The binder covers a largely helical face of the toxin Doc from Actinomycetes, along with adjoining loops, where hydrophobic and aromatic side chains lie among charged ones. All structures and binding effects here come from computation, not from experiment.

Target sequence: MHYLTLPQLLNLAERLGAAEVRDYGLLDSALARPQSSVFGQDAYPDVWQKAAALMESLARNHALVDGNKRLSWYATWVFLHLNGHPLDADFDVDEAEAFVLDVCQGALDVPKIAAQLPRFAR

Starting nanobody (VHH): EVQLVESGGGLVQAGGSLRLSCAASGFTISNYDPTWYRQAPGKEREWVAAILIPDLIVYADSVKGRFTISRDNSKNTVYLQMNSLKPEDTAVYYCNVGDFGLGRRNRSYWGQGTQVTVSS

Computed backbone of the complex, before any changes:
């Protein structure tokens, strides 16, 4: 399992034109969440749940001044690429935008995000 | 006009090497996430390697240690160096560029493909 680092996440934010960070600790917290354990057991045992935890945290914790939605989507798919699940080259942008908005608004919890992410993979 | 043109394919003996090129025109390739795919007859298109921005490189497990993706921004070109080729690497290889991001239309552009055939 390969995880994103803070320098990698900051470079992604910079690519997006969203490099103004309000709280670096919230970025660290989002990056740490996929690696969480409970009583020595992986809190997010599969790659899709790990990706969903990362996505939910970035989408909702407001670590950036602007661009949290865009970062949440992009960082999630970089994480999934690192772990052998590339984004479909021709994914449906309108469906992706609607899905990410639902995540940002708290309409989807981690299990529901994890169930939806594979629809965009190829 | 946006165009991607792959070249460098051919017939090679198992254990040999090929270097594929993907030359972009009509846009600056450094602004995108270049990716190599391949498709063997009767199989689904398979992802091979990508340069993710900011220059994070990833490979499919089947090619790790044998293939190297790179780019030369001064030539607006992406490369795939393929070493230790095996018959199962036989496929049409496609260059794709796209942007994962939201907020602009994420269209991907595809080349025409270049055939790689590895004989035993």

Residues are numbered sequentially along each chain, not by an antibody scheme. Mutations are always in the binder, and each candidate is compared with the template, the best design so far.

Candidate 1 changes F to L at position 100 and S to N at position 108, both in CDR3. F100 contacts target Y74, H81 and L87 and hydrogen-bonds through its backbone to W73, while S108 bonds to the target's A89 backbone. How does it fare?

Result: It outperforms the start in silico and becomes the template. Both residues keep those contacts, with L100 adding target W77 and V78 and N108 a hydrogen bond to target D90. Either could account for the gain.

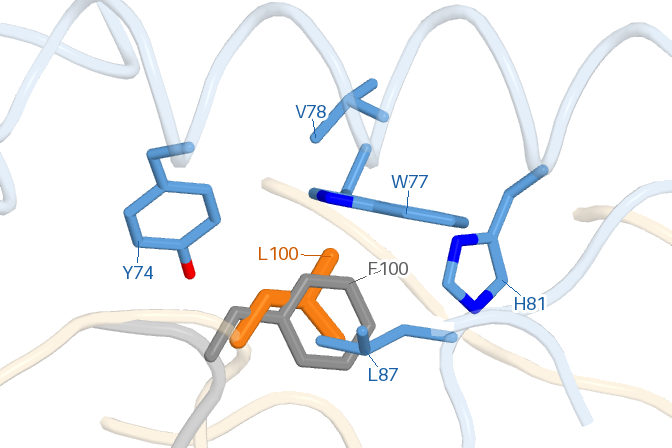
F to L at position 100 beside target Y74, W77, V78, H81 and L87, with the old side chain gray, the new one orange and target residues blue. In every panel, a dashed line is a polar contact in that particular model; the text follows the consensus of the predictions, so the two can differ.

Candidate 2 has D to M at position 33 (CDR1) and L to Y at position 56 (CDR2). D33 forms a salt bridge with target R15 and a hydrogen bond with Y74; L56 rests against target L82. What follows?

Result: Predicted affinity decreases sharply. Y56 still meets L82, but M33 finds no lasting partner, so the lost polar interactions may be responsible.

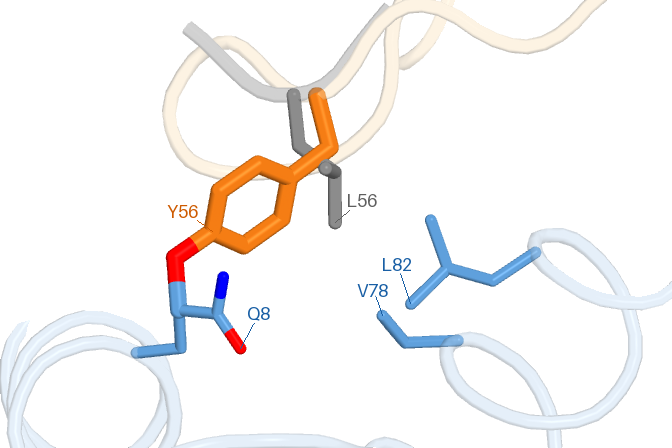
L to Y at position 56, with target Q8, V78 and L82.

Candidate 3 makes V to I at position 58 (CDR2) and L to Y at position 100. V58 touches target L82, and L100 sits among target Y74, W77, V78, H81 and L87. How do larger side chains do?

Result: The candidate underperforms in silico. I58 trades L82 for H81, and Y100 gains a hydrogen bond to H81 but loses W77 and V78. A rigid ring may fit this hydrophobic patch less well than leucine.

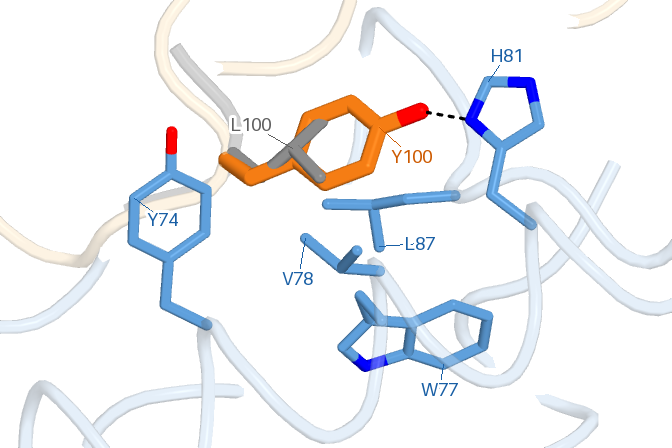
L to Y at position 100, with target W77, V78 and H81.

Candidate 4 carries Y to K at position 32 (CDR1) and L to F at position 52 (CDR2). The Y32 backbone bonds to target R15, and L52 lies against target V78 and H81. What is the effect?

Result: Predicted affinity is essentially unchanged, and the template stays. K32 keeps the backbone bond, which needs no particular side chain. F52 preserves leucine's contacts and adds a backbone bond to R15, suggesting room for a ring.

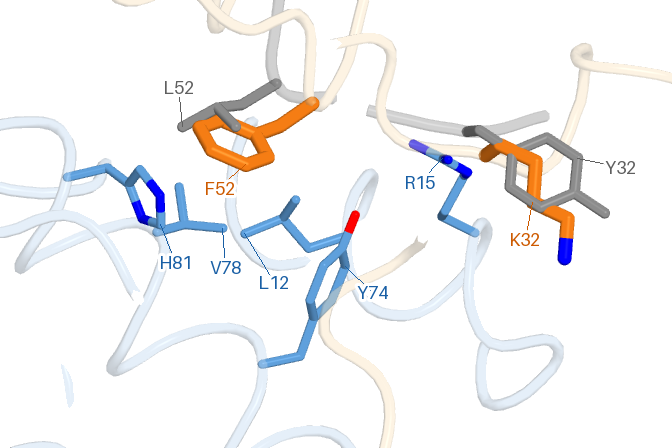
L to F at position 52 and Y to K at position 32, with target R15, V78 and H81.

Candidate 5 changes L to S at position 52, beside target V78 and H81, and N to M at position 108, which hydrogen-bonds to target A89 and D90. How does it compare?

Result: By the model, it is far less likely to bind. S52 only grazes target R15 and V78, while M108 leans on target A89 and F91 without either hydrogen bond. Each site plausibly loses the chemistry that suits it.

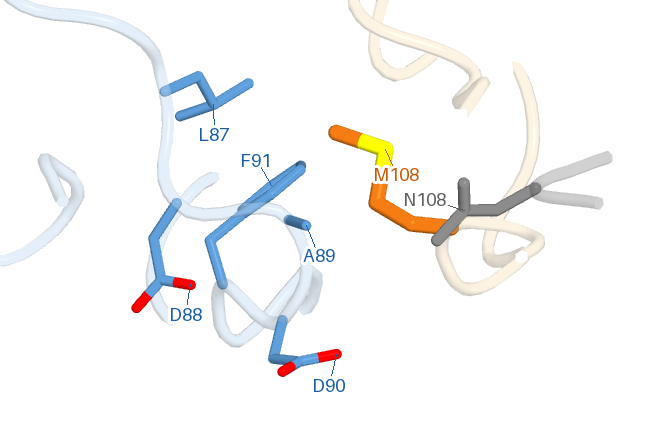
N to M at position 108, with target A89, D90 and F91.

Candidate 6 pairs D to L at position 33, the partner of target R15 and Y74, with L to N at position 102. In CDR3, L102 contacts target W73, A96, E97 and V100. What happens?

Result: Predicted affinity falls steeply. L33 holds no stable contact, and N102 merely brushes target R70. Asparagine probably cannot replace leucine on this mostly nonpolar patch, though either mutation could be costly.

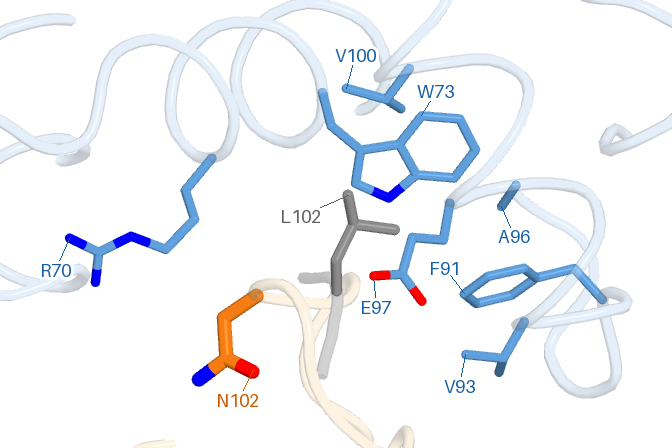
L to N at position 102, with target R70, W73, A96 and V100.

Candidate 7 combines I to E at position 53 (CDR2), V to Y at position 58 and L to I at position 100. The old residues touch target L12, L82 and the Y74 patch, respectively. What does the model predict?

Result: It underperforms badly in silico. E53 forms a salt bridge with target R15 and Y58 reaches H81 as well as L82, but I100 loses W77, V78 and H81. Branching next to the backbone may suit position 100 poorly.

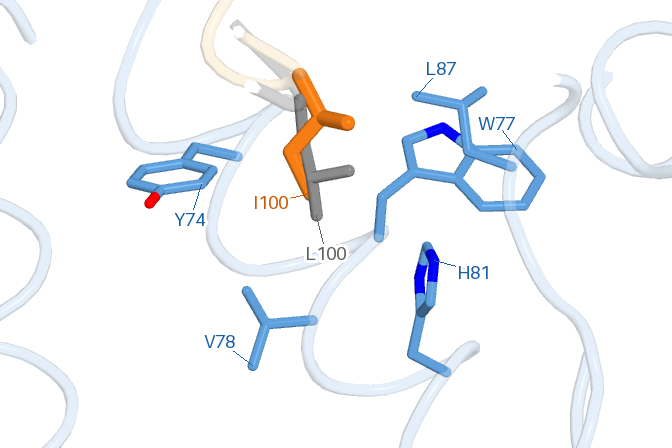
L to I at position 100, with target W77, V78 and H81.

Candidate 8 has L to G at position 100, in the Y74 patch, and R to P at position 105 (CDR3). R105 touches target V93 and forms salt bridges with D94 and E97. How does the loop respond?

Result: Binding is less likely, by the model. G100 retains only the backbone bond to target W73, and P105 has no persistent contact. Lost packing and lost charge pairing may both contribute.

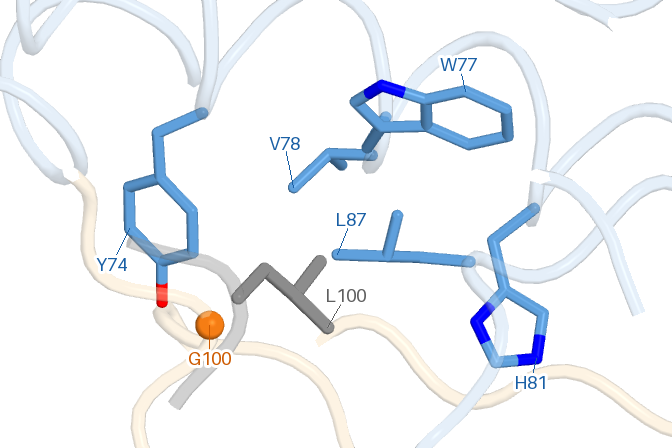
L to G at position 100, with target Y74, W77 and L87.

Candidate 9 makes L to I at position 52, against target V78 and H81, and N to D at position 96 (CDR3), which only skims target A89. Do such similar residues matter?

Result: Predicted affinity decreases greatly. Both keep their contacts, which leaves the drop largely unexplained. Elsewhere, binder N108 loses its bond to target D90, perhaps reflecting the added negative charge, and binder W47 leaves target H81.

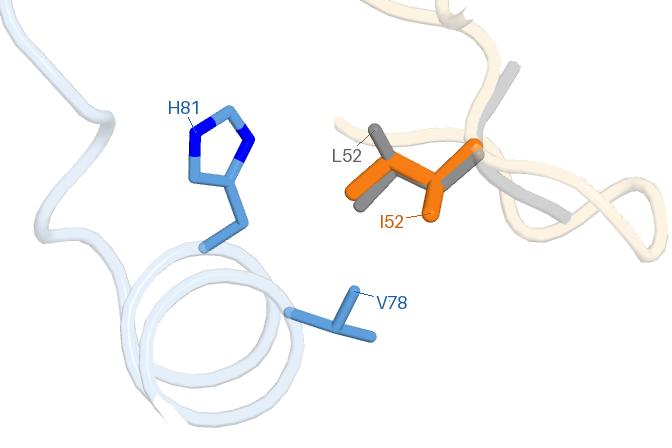
L to I at position 52, with target V78 and H81.

Candidate 10 introduces P to I at position 54 (CDR2), plus D to N at position 99 and N to R at position 106 (CDR3). P54 touches target N11, D99 grazes target Y74, and N106 has no regular partner. What is the outcome?

Result: Predicted affinity increases, and this becomes the template. I54 spans target Q8, N11 and L12, while N99 still grazes Y74. R106 bonds to the target's A89 backbone and lies along F91 and V93. The broader coverage may explain the gain, which comes even though binder D33 loses its salt bridge to R15.

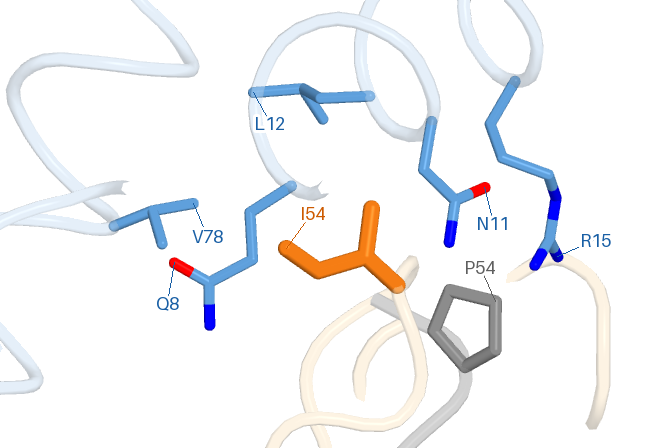
P to I at position 54, with target Q8, N11 and L12.

Candidate 11 changes I to F at position 54, N to D at position 99 and L to F at position 100. I54 covers target Q8, N11 and L12, N99 brushes Y74, and L100 contacts Y74, H81 and L87, with backbone bonds to W73 and Y74. Where does it stand?

Result: It heavily underperforms the template in silico. F54 keeps the same partners, D99 remains peripheral, and F100 gains W77 and V78 but loses the backbone bond to Y74. Touching more residues evidently need not mean a better fit.

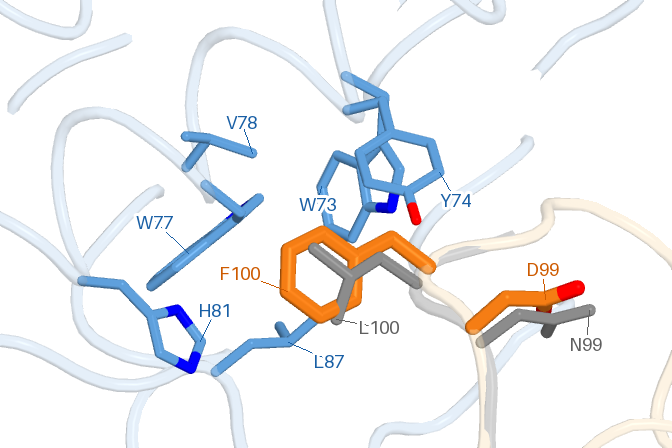
L to F at position 100 and N to D at position 99, with target W73, Y74 and W77.

Candidate 12 carries L to V at position 52, V to L at position 58 and N to F at position 108. L52 and V58 together cover target V78, H81 and L82; N108 bonds to target A89 and D90. What results?

Result: The model makes binding much less likely. It cannot place the nanobody reliably, so no contacts are available to explain the loss.

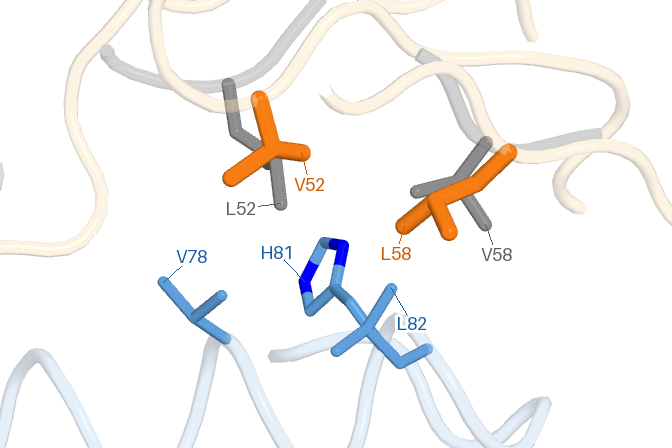
V to L at position 58 and L to V at position 52, with target V78, H81 and L82.

Candidate 13 has L to Q at position 52, next to target V78 and H81, and R to M at position 106, which engages target A89, F91 and V93. How does it do?

Result: There is a large decrease in predicted affinity. Q52 hydrogen-bonds to H81 but gives up V78, and M106 keeps F91 and V93 without the bond to A89. A polar bond seems a poor substitute for hydrophobic contact at 52.

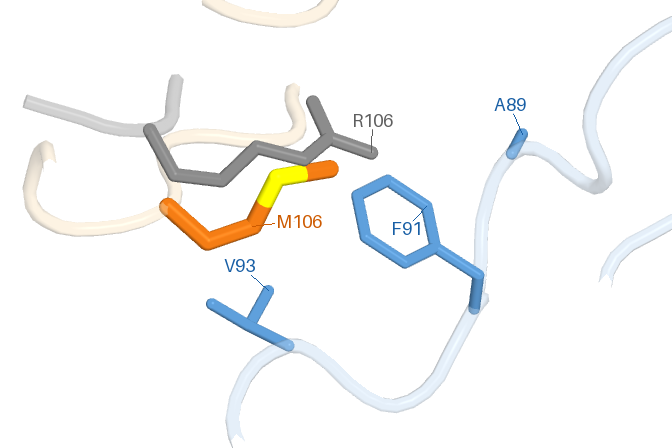
R to M at position 106, with target A89, F91 and V93.

Candidate 14 makes G to M at position 98 and R to V at position 104. Neither original CDR3 residue consistently touches the target. What changes?

Result: In silico, it underperforms by a wide margin. M98 reaches target A89, V104 stays free, and binder L52 loses target V78. These small shifts do not clearly explain the drop.

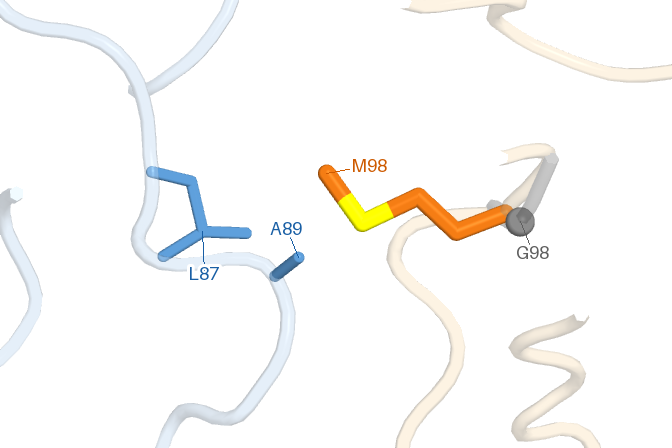
G to M at position 98, with target L87 and A89.

Candidate 15 changes P to A at position 34 (CDR1) and I to E at position 57 (CDR2), where neither residue has a lasting target contact. What is predicted?

Result: It is more likely to bind, by the model, and becomes the template. Neither new residue engages the target, but binder I53 gains target L12 and binder L100 packs against W73, while binder L102 loses F91. The benefit is presumably indirect, perhaps through loop shape.

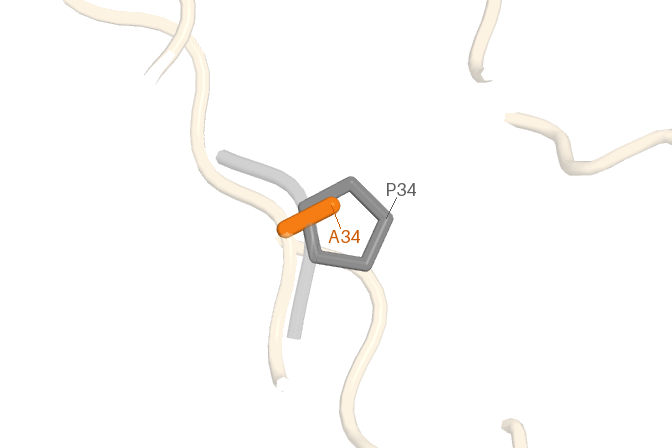
P to A at position 34, with no target residue close enough to be drawn.

Candidate 16 applies G to M at position 98 and R to V at position 104 to this template, in which both sites still lack steady partners. How does the pair fare here?

Result: It performs about as well as the template in silico and is not kept. M98 contacts target L87 and A89, V104 stays free, and binder R45 and W110 lose target D90. The contrast with candidate 14 suggests that a mutation's cost depends on the surrounding sequence.

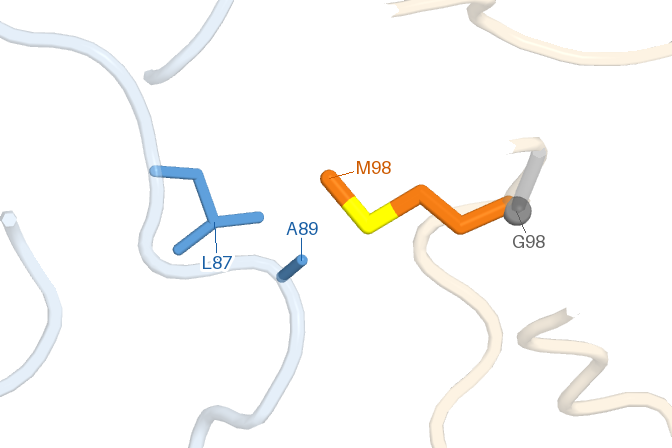
G to M at position 98, with target L87 and A89.

Candidate 17 combines I to Q at position 53, I to Y at position 54 and G to H at position 103 (CDR3). The isoleucines cover target N11, L12, R15 and Y74, while G103 skims target V93 and E97. What is the effect?

Result: Predicted affinity drops substantially. Q53 keeps only R15, Y54 just brushes R15, and H103 grazes V93. Losing hydrophobic cover over L12 is a plausible cause.

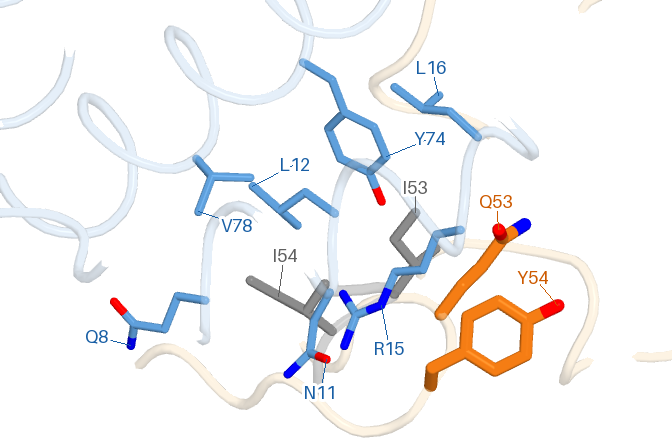
I to Q at position 53 and I to Y at position 54, with target N11, L12, R15 and Y74.

Candidate 18 has L to I at position 56, against target L82, and R to S at position 106, which engages target A89, F91 and V93. How does it compare?

Result: Predicted affinity holds roughly level, and the template stays. I56 keeps L82, while S106 retains only V93. Arginine's extra contacts therefore appear dispensable here.

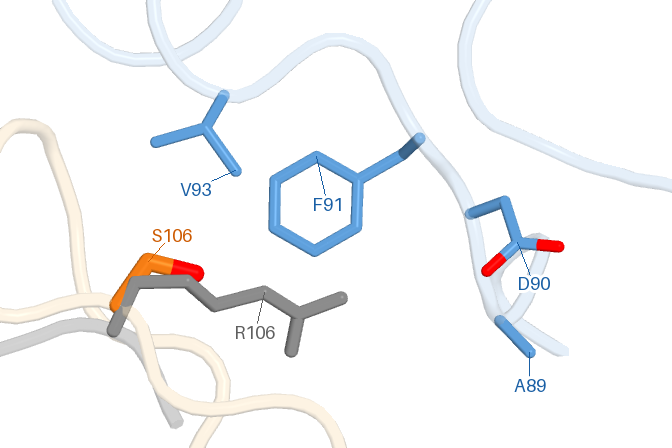
R to S at position 106, with target A89, F91 and V93.

The best design overall is candidate 15, which also carries the mutations of candidates 1 and 10. It far outperforms the start in silico, with a confidently modelled interface.

Final sequence: EVQLVESGGGLVQAGGSLRLSCAASGFTISNYDATWYRQAPGKEREWVAAILIIDLEVYADSVKGRFTISRDNSKNTVYLQMNSLKPEDTAVYYCNVGNLGLGRRRRNYWGQGTQVTVSS

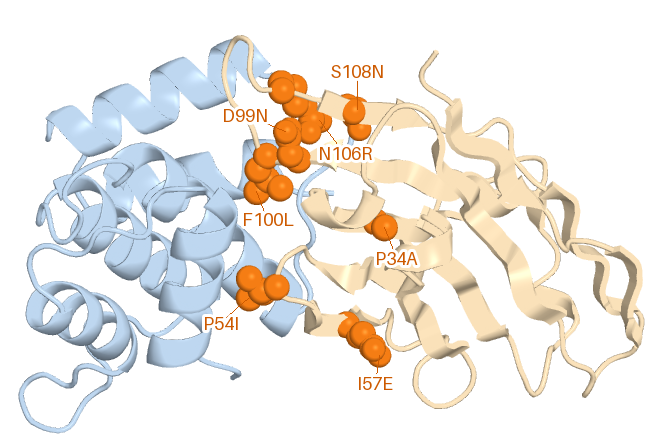
The final complex, with the target pale blue, the binder pale orange and side chains that differ from the start as orange spheres.

Because every candidate changes several residues, preferences at single positions are inferences. The predictions favor an aliphatic core: binder L100 among target W73, Y74, W77 and L87, binder L102 against W73, A96 and V100, and isoleucines at 53 and 54 over the helix bearing L12 and R15. Target V78, H81 and L82 suit leucine or phenylalanine at 52, leucine or isoleucine at 56, and valine at 58. At the target's A89 and D90 loop, the predictions favor hydrogen bonding from N108, supported by framework R45 and W110, while 106 accepts arginine or serine. Away from the contacts, A34 and E57 are favored as a pair.

The predictions disfavor polar replacements at 52, 53 and 102, isoleucine or valine at 52, and aromatic rings at 54. They also argue against aromatics, isoleucine or glycine at 100, and against hydrophobic replacements for D33 or N108.